Student: The target is RsfS, a ribosomal silencing factor from Pasteurellaceae, and the binder is an antibody Fv, numbered sequentially along each chain.

Target: MRERNVEQNLVEFLTKTLDDLKAQDILAIDVKGKSSITDTMILATGTSSRHVASTAERLITEAKQAGFEVFGDEGKAVADWIVVDFGQAIVHLLQSDSREMYQLEKLWA

Starting design: VH: EVTLKESGPALVKPTQTLTLTCTFSGFSLASYRVMVGWIRQPPGKALEWLANIVLEVFKGYNPSLKNRLTISKDTSKNQVVLTMTNMDPVDTATYYCARVDARELPVWGQGTMVTVSS VL: DIQMTQSPSSLSASVGDRVTITCLASEDISNKLAWYQQKPGKAPKLLIYAADNLQSGVPSRFSGSGSGTDYTLTISSLQPEDFATYYCQQYDDLPFTFGGGTKVEIK

Folding the sequences together gives this model.
């Protein structure tokens, strides 16, 4: 049994679920040893605030049904950038304008 | 209401290390959605970007100053800290911190003047 | 480094005039361009992001346009409170760079 590799199972689940929900530009960034709050940050882009909101809600629901714990979320009211905390991974779901503004991929060098 | 305030020495001698602190009020840096930047402006000259930090781990530095700059976030003190080594009179400037969020409503601090002089 | 060439360096105009400021990037910056207003003794204020998106709370007389390397800030009807220096900034690639500024003076 590979339960000791829960983080990789969580990251694979989140990435696949985001892809199934048509999120774009999905990127998993390993931040072990660099972040005090998580092991993996997953970035994804939604095409609208409505898409960002619905994707976040579906992601939370499907993760709970798959047995993963959800520790919290932020940003649903405006839905330009929603964060969902799964413990060993944190998902950042952004509209394209917000993704361009922050340029997180370029800052991870 | 979010406000930012820069603090640090007004006068620094050449070769010394400058430490600047940006303190937030009305907003928690423990929030997952924070980008903070440092920008400087020499007297009468254009703005120059120095560094950014997002989510404590995404750090960008001006490449011409990269070996001199360190940016960090202290969520317990609600502060972002910039350290710049080996100060020179050409580094005399007003230093600003700024917060940018996903709604693109940046908030700038009022700025702090740093003079580098013997 | 991406060089930002801003013109003119200064201008004088009357209240009600249309003012145009241009910013030329040394390479394609894919609309990752911001415009700032700075009044004496104050921090810069964001006006436009992503080349043509008006920041919330900014008067509609301000607009941005352009693409590729050529970008423009327009003030459709200059007001007395628009006396300031204006900067463009690219955020396509590090280091993020600013134009040299355009000082707008009211006649």
């Amino acid at each position: 049994m590979r339960e000791r590799n829960v983080e990789q199972n969580l990251v694979e689940f989140l990435t696949k679920t985001l892809d199934d929900l048509k999120a774009q530009d999905i990127l998993a960034i390993d931040v072990k040893g660099k972040s005090s709050i998580t092991d993996t940050m997953i970035l994804a882009t939604g095409t609208s605030s409505r898409h960002v909101a619905s994707t976040a809600e579906r992601l939370i629901t499907e993760a709970k049904q798959a047995g993963f714990e959800v520790f919290g979320d932020e940003g649903k009211a405006v839905a330009d950038w929603i964060v969902v905390d799964f413990g060993q991974a944190i998902v950042h779901l952004l509209q394209s304008d917000s993704r361009e503004m922050y340029q997180l991929e370029k800052l991870w060098a | 209401e979010v406000t930012l305030k820069e603090s640090g020495p007004a006068l620094v001698k050449p070769t010394q290390t400058l430490t600047l602190t940006c303190t937030f009020s009305g907003f928690s840096l423990a929030s997952y959605r924070v980008m903070v930047g440092w920008i400087r402006q020499p007297p009468g000259k254009a703005l120059e970007w120095l560094a950014n930090i997002v989510l404590e781990v995404f750090k960008g530095y001006n490449p011409s100053l990269k070996n001199r700059l360190t940016i960090s976030k202290d969520t317990s003190k609600n502060q972002v800290v910039l350290t710049m080594t080996n100060m020179d009179p050409v580094d005399t400037a007003t230093y600003y911190c700024a917060r940018v969020d996903a709604r693109e409503l940046p908030v700038w601090g009022q700025g702090t003047m740093v003079t580098v002089s013997s | 480094d991406i060089q930002m060439t801003q013109s003119p360096s200064s201008l004088s105009a009357s209240v009600g005039d249309r003012v145009t400021i241009t910013c030329l990037a040394s390479e394609d910056i894919s609309n990752k361009l911001a415009w700032y207003q700075q009044k004496p003794g104050k921090a810069p204020k964001l006006l436009i992001y992503a080349a043509d998106n008006l920041q919330s709370g900014v008067p509609s007389r301000f607009s941005g346009s352009g693409s590729g390397t050529d970008y423009t800030l327009t003030i459709s009807s200059l007001q007395p409170e628009d006396f300031a220096t204006y900067y463009c900034q690219q955020y396509d690639d590090l280091p993020f760079t600013f134009g040299g500024g355009t000082k707008v003076e009211i006649k």

Where does the antibody sit?

Tutor: Its VH loops cover a hydrophobic surface of target strands and helices, including Met41, Trp81 and Leu104, with serines and acidic residues nearby. VL meets the target from Glu100 to Lys106. All structures and binding changes here come from computation, and none is confirmed by measurement.

Student: With the starting design as the template, what does VH Glu56→Gln do?

Tutor: This CDR-H2 glutamate hydrogen-bonds to target Ser35 and Ser36 and rests against both. Predicted binding is reduced. The candidate has no reliable pose, but glutamine is similar in size, so the lost charge may matter.

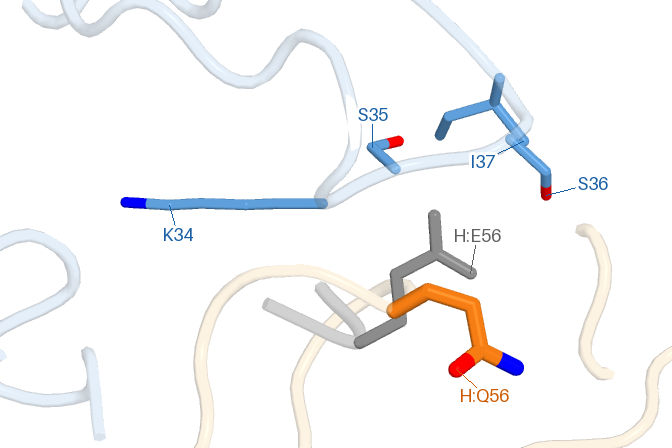
VH Glu56→Gln, with the old side chain gray, the new one orange, and target Lys34, Ser35, Ser36 and Ile37 blue. Here and below, any dashes link polar atoms that lie close in one sampled model; the text counts only contacts that most of the models share.

Student: And VH Phe58→Ile?

Tutor: The ring, also in CDR-H2, nestles among target Ile29, Met41, Leu104, Leu107 and Trp108. The swap reduces predicted binding. Its placement is uncertain, though a smaller, branched side chain probably cannot span that patch.

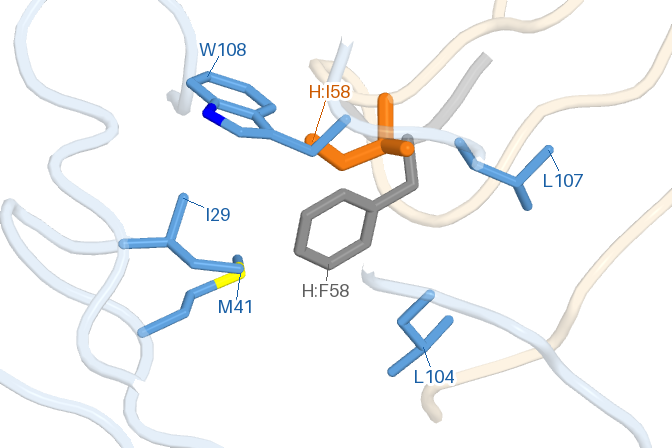
VH Phe58→Ile with target Ile29, Met41, Leu104, Leu107 and Trp108.

Student: What about VH Glu56→Ser?

Tutor: This again replaces the partner of target Ser35 and Ser36, and predicted binding is reduced. No trustworthy structure emerges. Serine can hydrogen-bond, but may lack the necessary reach or charge.

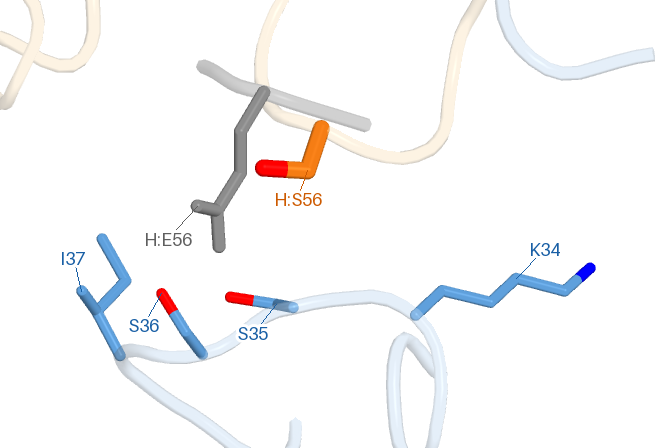
VH Glu56→Ser beside target Ser35 and Ser36.

Student: How does VH Phe58→Tyr fare?

Tutor: It adds a hydroxyl to the ring lying against target Met41 and its nonpolar neighbors. Predicted binding is reduced, with the geometry unresolved. Burying a polar group in that patch could be costly.

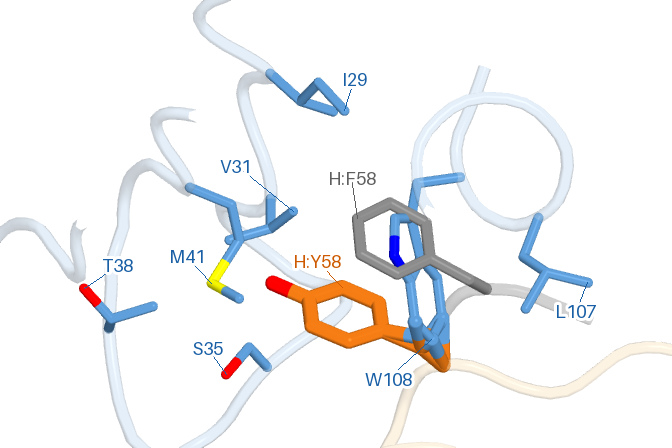
VH Phe58→Tyr among target Ile29, Val31, Met41, Leu107 and Trp108.

Student: Next door, what about VH Val57→Leu?

Tutor: Valine touches target Lys34, Ser35, Met41 and Trp108. Leucine reduces predicted binding. Its contacts cannot be assigned reliably, but the longer side chain may crowd this spot.

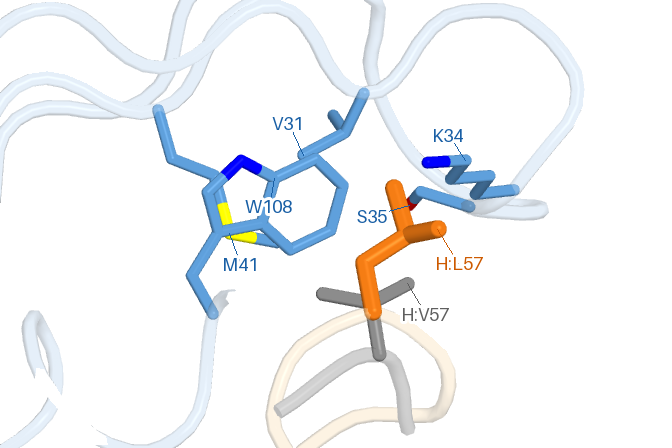
VH Val57→Leu with target Val31, Lys34, Ser35, Met41 and Trp108.

Student: And VH Arg103→Leu, in CDR-H3?

Tutor: The arginine leans on target Val78. Predicted binding is reduced here too, without a dependable pose. A positive charge may suit the surroundings, which include target Asp80 and Asp97.

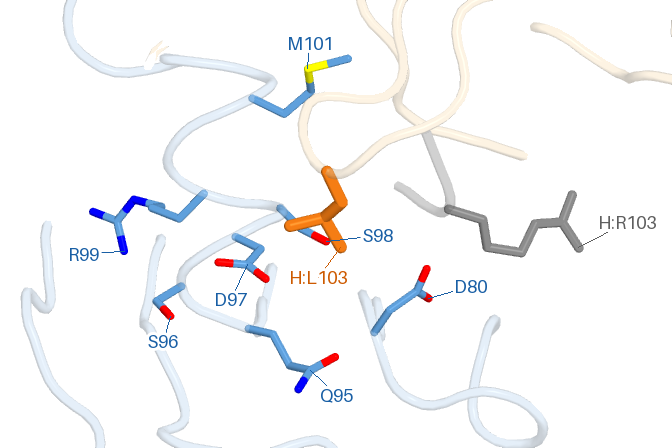
VH Arg103→Leu near target Asp80, Gln95, Asp97 and Ser98.

Student: What happens with VH Glu56→Asp?

Tutor: This shortens the side chain bonded to target Ser35 and Ser36. Predicted binding is improved, and the candidate becomes the template. Aspartate keeps those hydrogen bonds, including the one to the Ser36 backbone. VH Arg33 gains packing and a backbone hydrogen bond with target Glu74, and VH Val54 meets target Trp81. Given the glutamine and serine results, this target loop seems to prefer a carboxylate, and a shorter one may let neighboring residues settle closer.

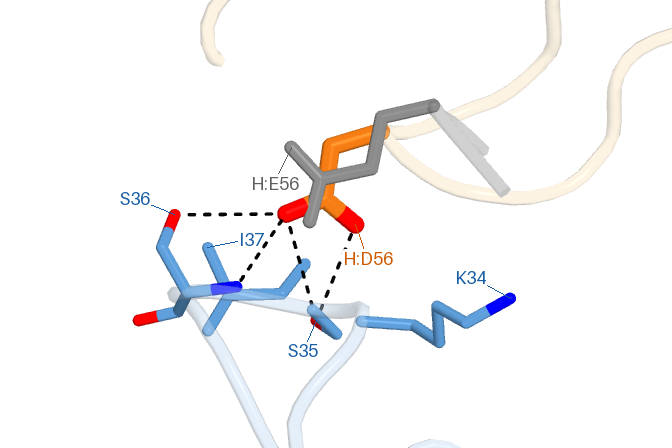
VH Glu56→Asp beside target Lys34, Ser35, Ser36 and Ile37.

Student: What about VH Tyr32→Leu, in CDR-H1?

Tutor: Tyrosine contacts target Glu74, Val83 and Asp85, hydrogen-bonding to Asp85 and, through its backbone, to Glu74. Predicted binding is essentially unchanged, so tyrosine stays. Leucine loses the Asp85 bond, keeps the rest and adds target Ile90, while some contacts shift elsewhere. Packing may matter more here than the hydroxyl.

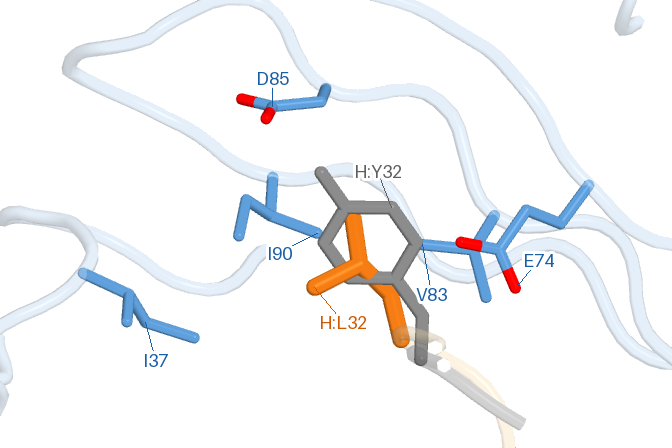
VH Tyr32→Leu with target Ile37, Glu74, Val83, Asp85 and Ile90.

Student: And VL Gln55→Gly?

Tutor: This CDR-L2 glutamine has no lasting contact with the target. The swap improves predicted binding and joins the template. Glycine makes no steady contact either. Elsewhere, VH Arg103 gains a hydrogen bond to target Gln95, and VH Arg33 loses its backbone bond to target Glu74. These contacts do not explain the gain, which may be indirect.

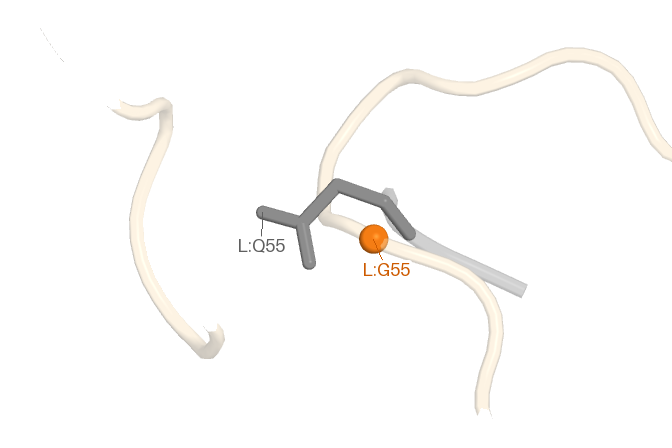
VL Gln55→Gly, with no target residue close enough to show.

Student: How about VH Pro106→Leu?

Tutor: The proline, in CDR-H3, does not consistently touch the target. Predicted binding is improved, so leucine is carried forward. It also stays off the target, but VL Asp93 now hydrogen-bonds to target Gln103, while VL Leu94 meets target Leu107 and bonds through its backbone to Lys106. VH Arg103 lets go of target Asp80 and Gln95, and VL Lys32 loses packing against target Glu100. Removing a rigid proline perhaps lets the loops reseat.

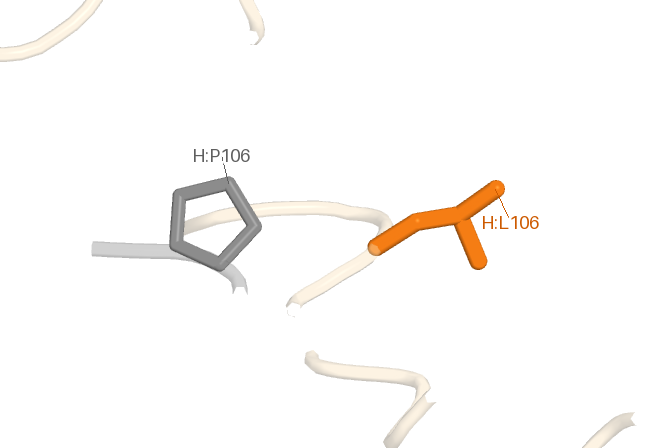
VH Pro106→Leu, with no target residue near enough to draw.

Student: What does VL Phe96→Tyr do?

Tutor: This CDR-L3 phenylalanine only grazes target Met101. Predicted binding is about unchanged, and the template stands. Tyrosine brushes target Gln103 and Leu107 instead, apparently trading one marginal fit for another.

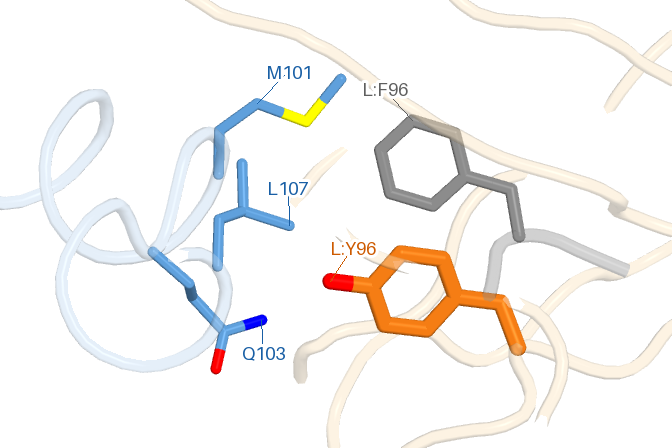
VL Phe96→Tyr near target Met101, Gln103 and Leu107.

Student: And VL Asp92→Gln, in the same loop?

Tutor: The aspartate's backbone hydrogen-bonds to target Gln103. The swap leaves predicted binding effectively unchanged and is not kept. Glutamine makes the same bond, which presumably depends little on the side chain.

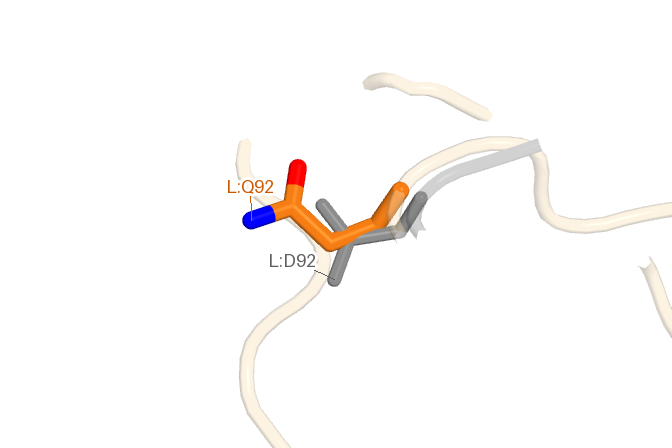
VL Asp92→Gln, with no target residue within drawing range.

Student: What about VL Phe96→Trp?

Tutor: The starting point is again that glancing contact with target Met101. Predicted binding is improved, and tryptophan enters the template. It packs against Met101, while VH Val100 gains target Met101 and Tyr102, and VH Asn52 reaches target Leu107. The contacts recently gained by VL Asp93 and Leu94 drop away. The larger ring probably fills space that phenylalanine and tyrosine leave open.

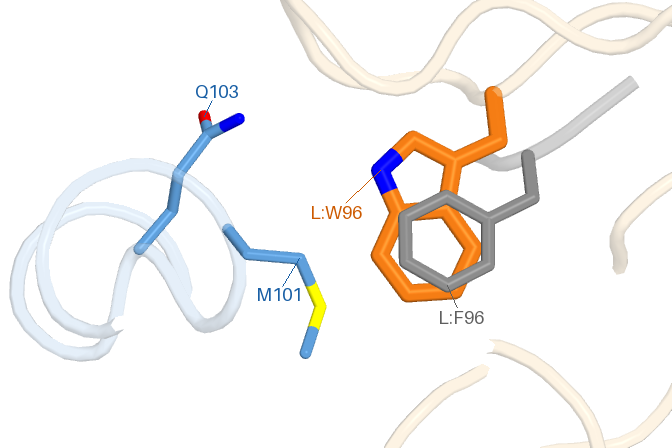
VL Phe96→Trp beside target Met101 and Gln103.

Student: How does VL Leu94→Glu fare?

Tutor: In the current template, this leucine lies against target Lys106. Predicted binding is sharply reduced, so leucine stays. Glutamate sits against target Leu107 without forming a salt bridge to Lys106. VH Tyr32 also loses target Ile37, and VH Asn52 loses target Leu107. A charge against that nonpolar surface may unsettle the wider interface.

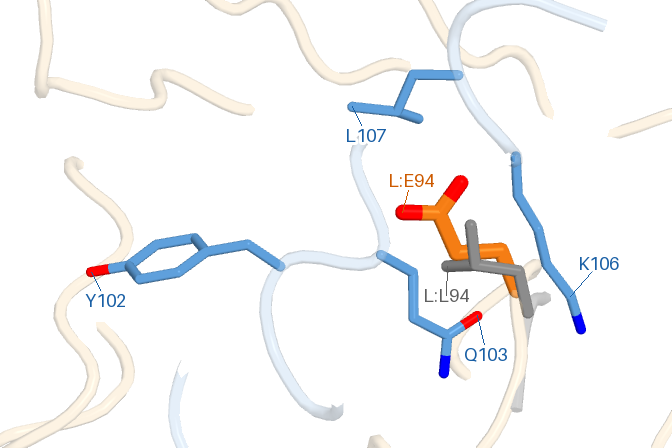
VL Leu94→Glu with target Tyr102, Gln103, Lys106 and Leu107.

Student: And VL Asp93→Ile?

Tutor: The aspartate forms a salt bridge with target Lys106. With isoleucine, predicted binding is roughly unchanged, and the template stands. The new side chain just skims target Gln103, and VH Val100 loses target Tyr102. The bridge seems to add little, perhaps because water competes for both charges.

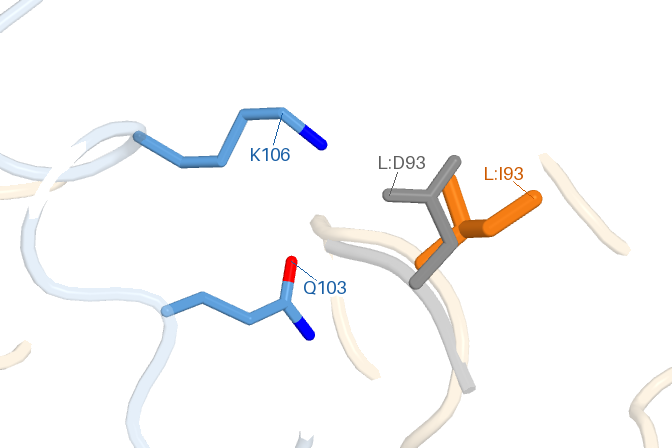
VL Asp93→Ile near target Gln103 and Lys106.

Student: What about VL Tyr91→Leu?

Tutor: This CDR-L3 tyrosine presses against target Met101. Predicted binding is greatly reduced, so tyrosine remains. Leucine finds no stable contact, and VH Tyr32, Asn52 and Phe58 lose target Ile37, Leu107 and Ile29, respectively, although CDR-H1 gains contacts with target Glu74. The ring likely both reaches Met101 and helps brace the binder's orientation.

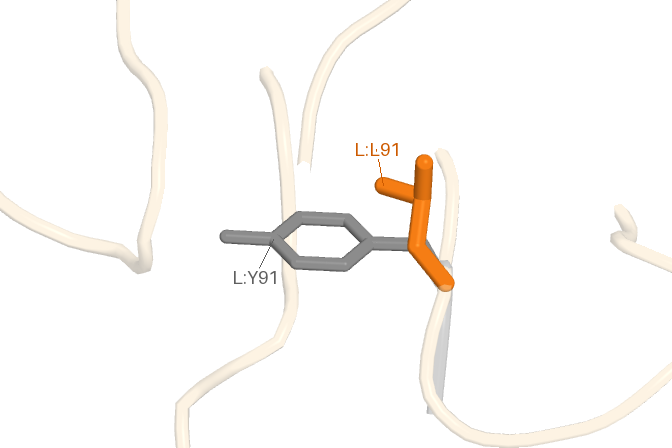
VL Tyr91→Leu, with no target residue close enough to appear.

Student: Which candidate is best overall?

Tutor: The one carrying VH Glu56→Asp + VH Pro106→Leu + VL Gln55→Gly + VL Phe96→Trp. Its predicted binding is greatly improved over the start, and its interface is modelled with confidence.

Final design: VH: EVTLKESGPALVKPTQTLTLTCTFSGFSLASYRVMVGWIRQPPGKALEWLANIVLDVFKGYNPSLKNRLTISKDTSKNQVVLTMTNMDPVDTATYYCARVDARELLVWGQGTMVTVSS VL: DIQMTQSPSSLSASVGDRVTITCLASEDISNKLAWYQQKPGKAPKLLIYAADNLGSGVPSRFSGSGSGTDYTLTISSLQPEDFATYYCQQYDDLPWTFGGGTKVEIK

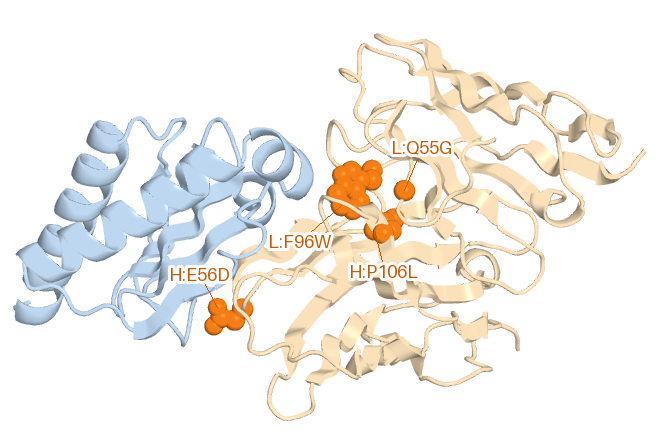
The final complex, with the target pale blue, the binder pale orange and the changed side chains as orange spheres.

Student: So what does this target want from a binder?

Tutor: In CDR-H2, the predictions favor a short carboxylate at VH position 56 for target Ser35 and Ser36, a compact valine at 57, and phenylalanine at 58 for the hydrophobic patch. Around target Met101 they favor large aromatics, VL Tyr91 and Trp96, with nonpolar VL Leu94 against target Lys106. Arginine is preferred to leucine at VH 103. VH Arg33 also pairs with target Asp80, though no swap tests it.

Away from direct contact, VL Gly55 and VH Leu106 are favored, while VH 32 and VL 92 and 93 tolerate the swaps tried. The predictions argue against neutralizing VH 56, lengthening VH 57, or shrinking or hydroxylating VH 58, and most strongly against putting glutamate at VL 94 or trading the ring at VL 91 for leucine.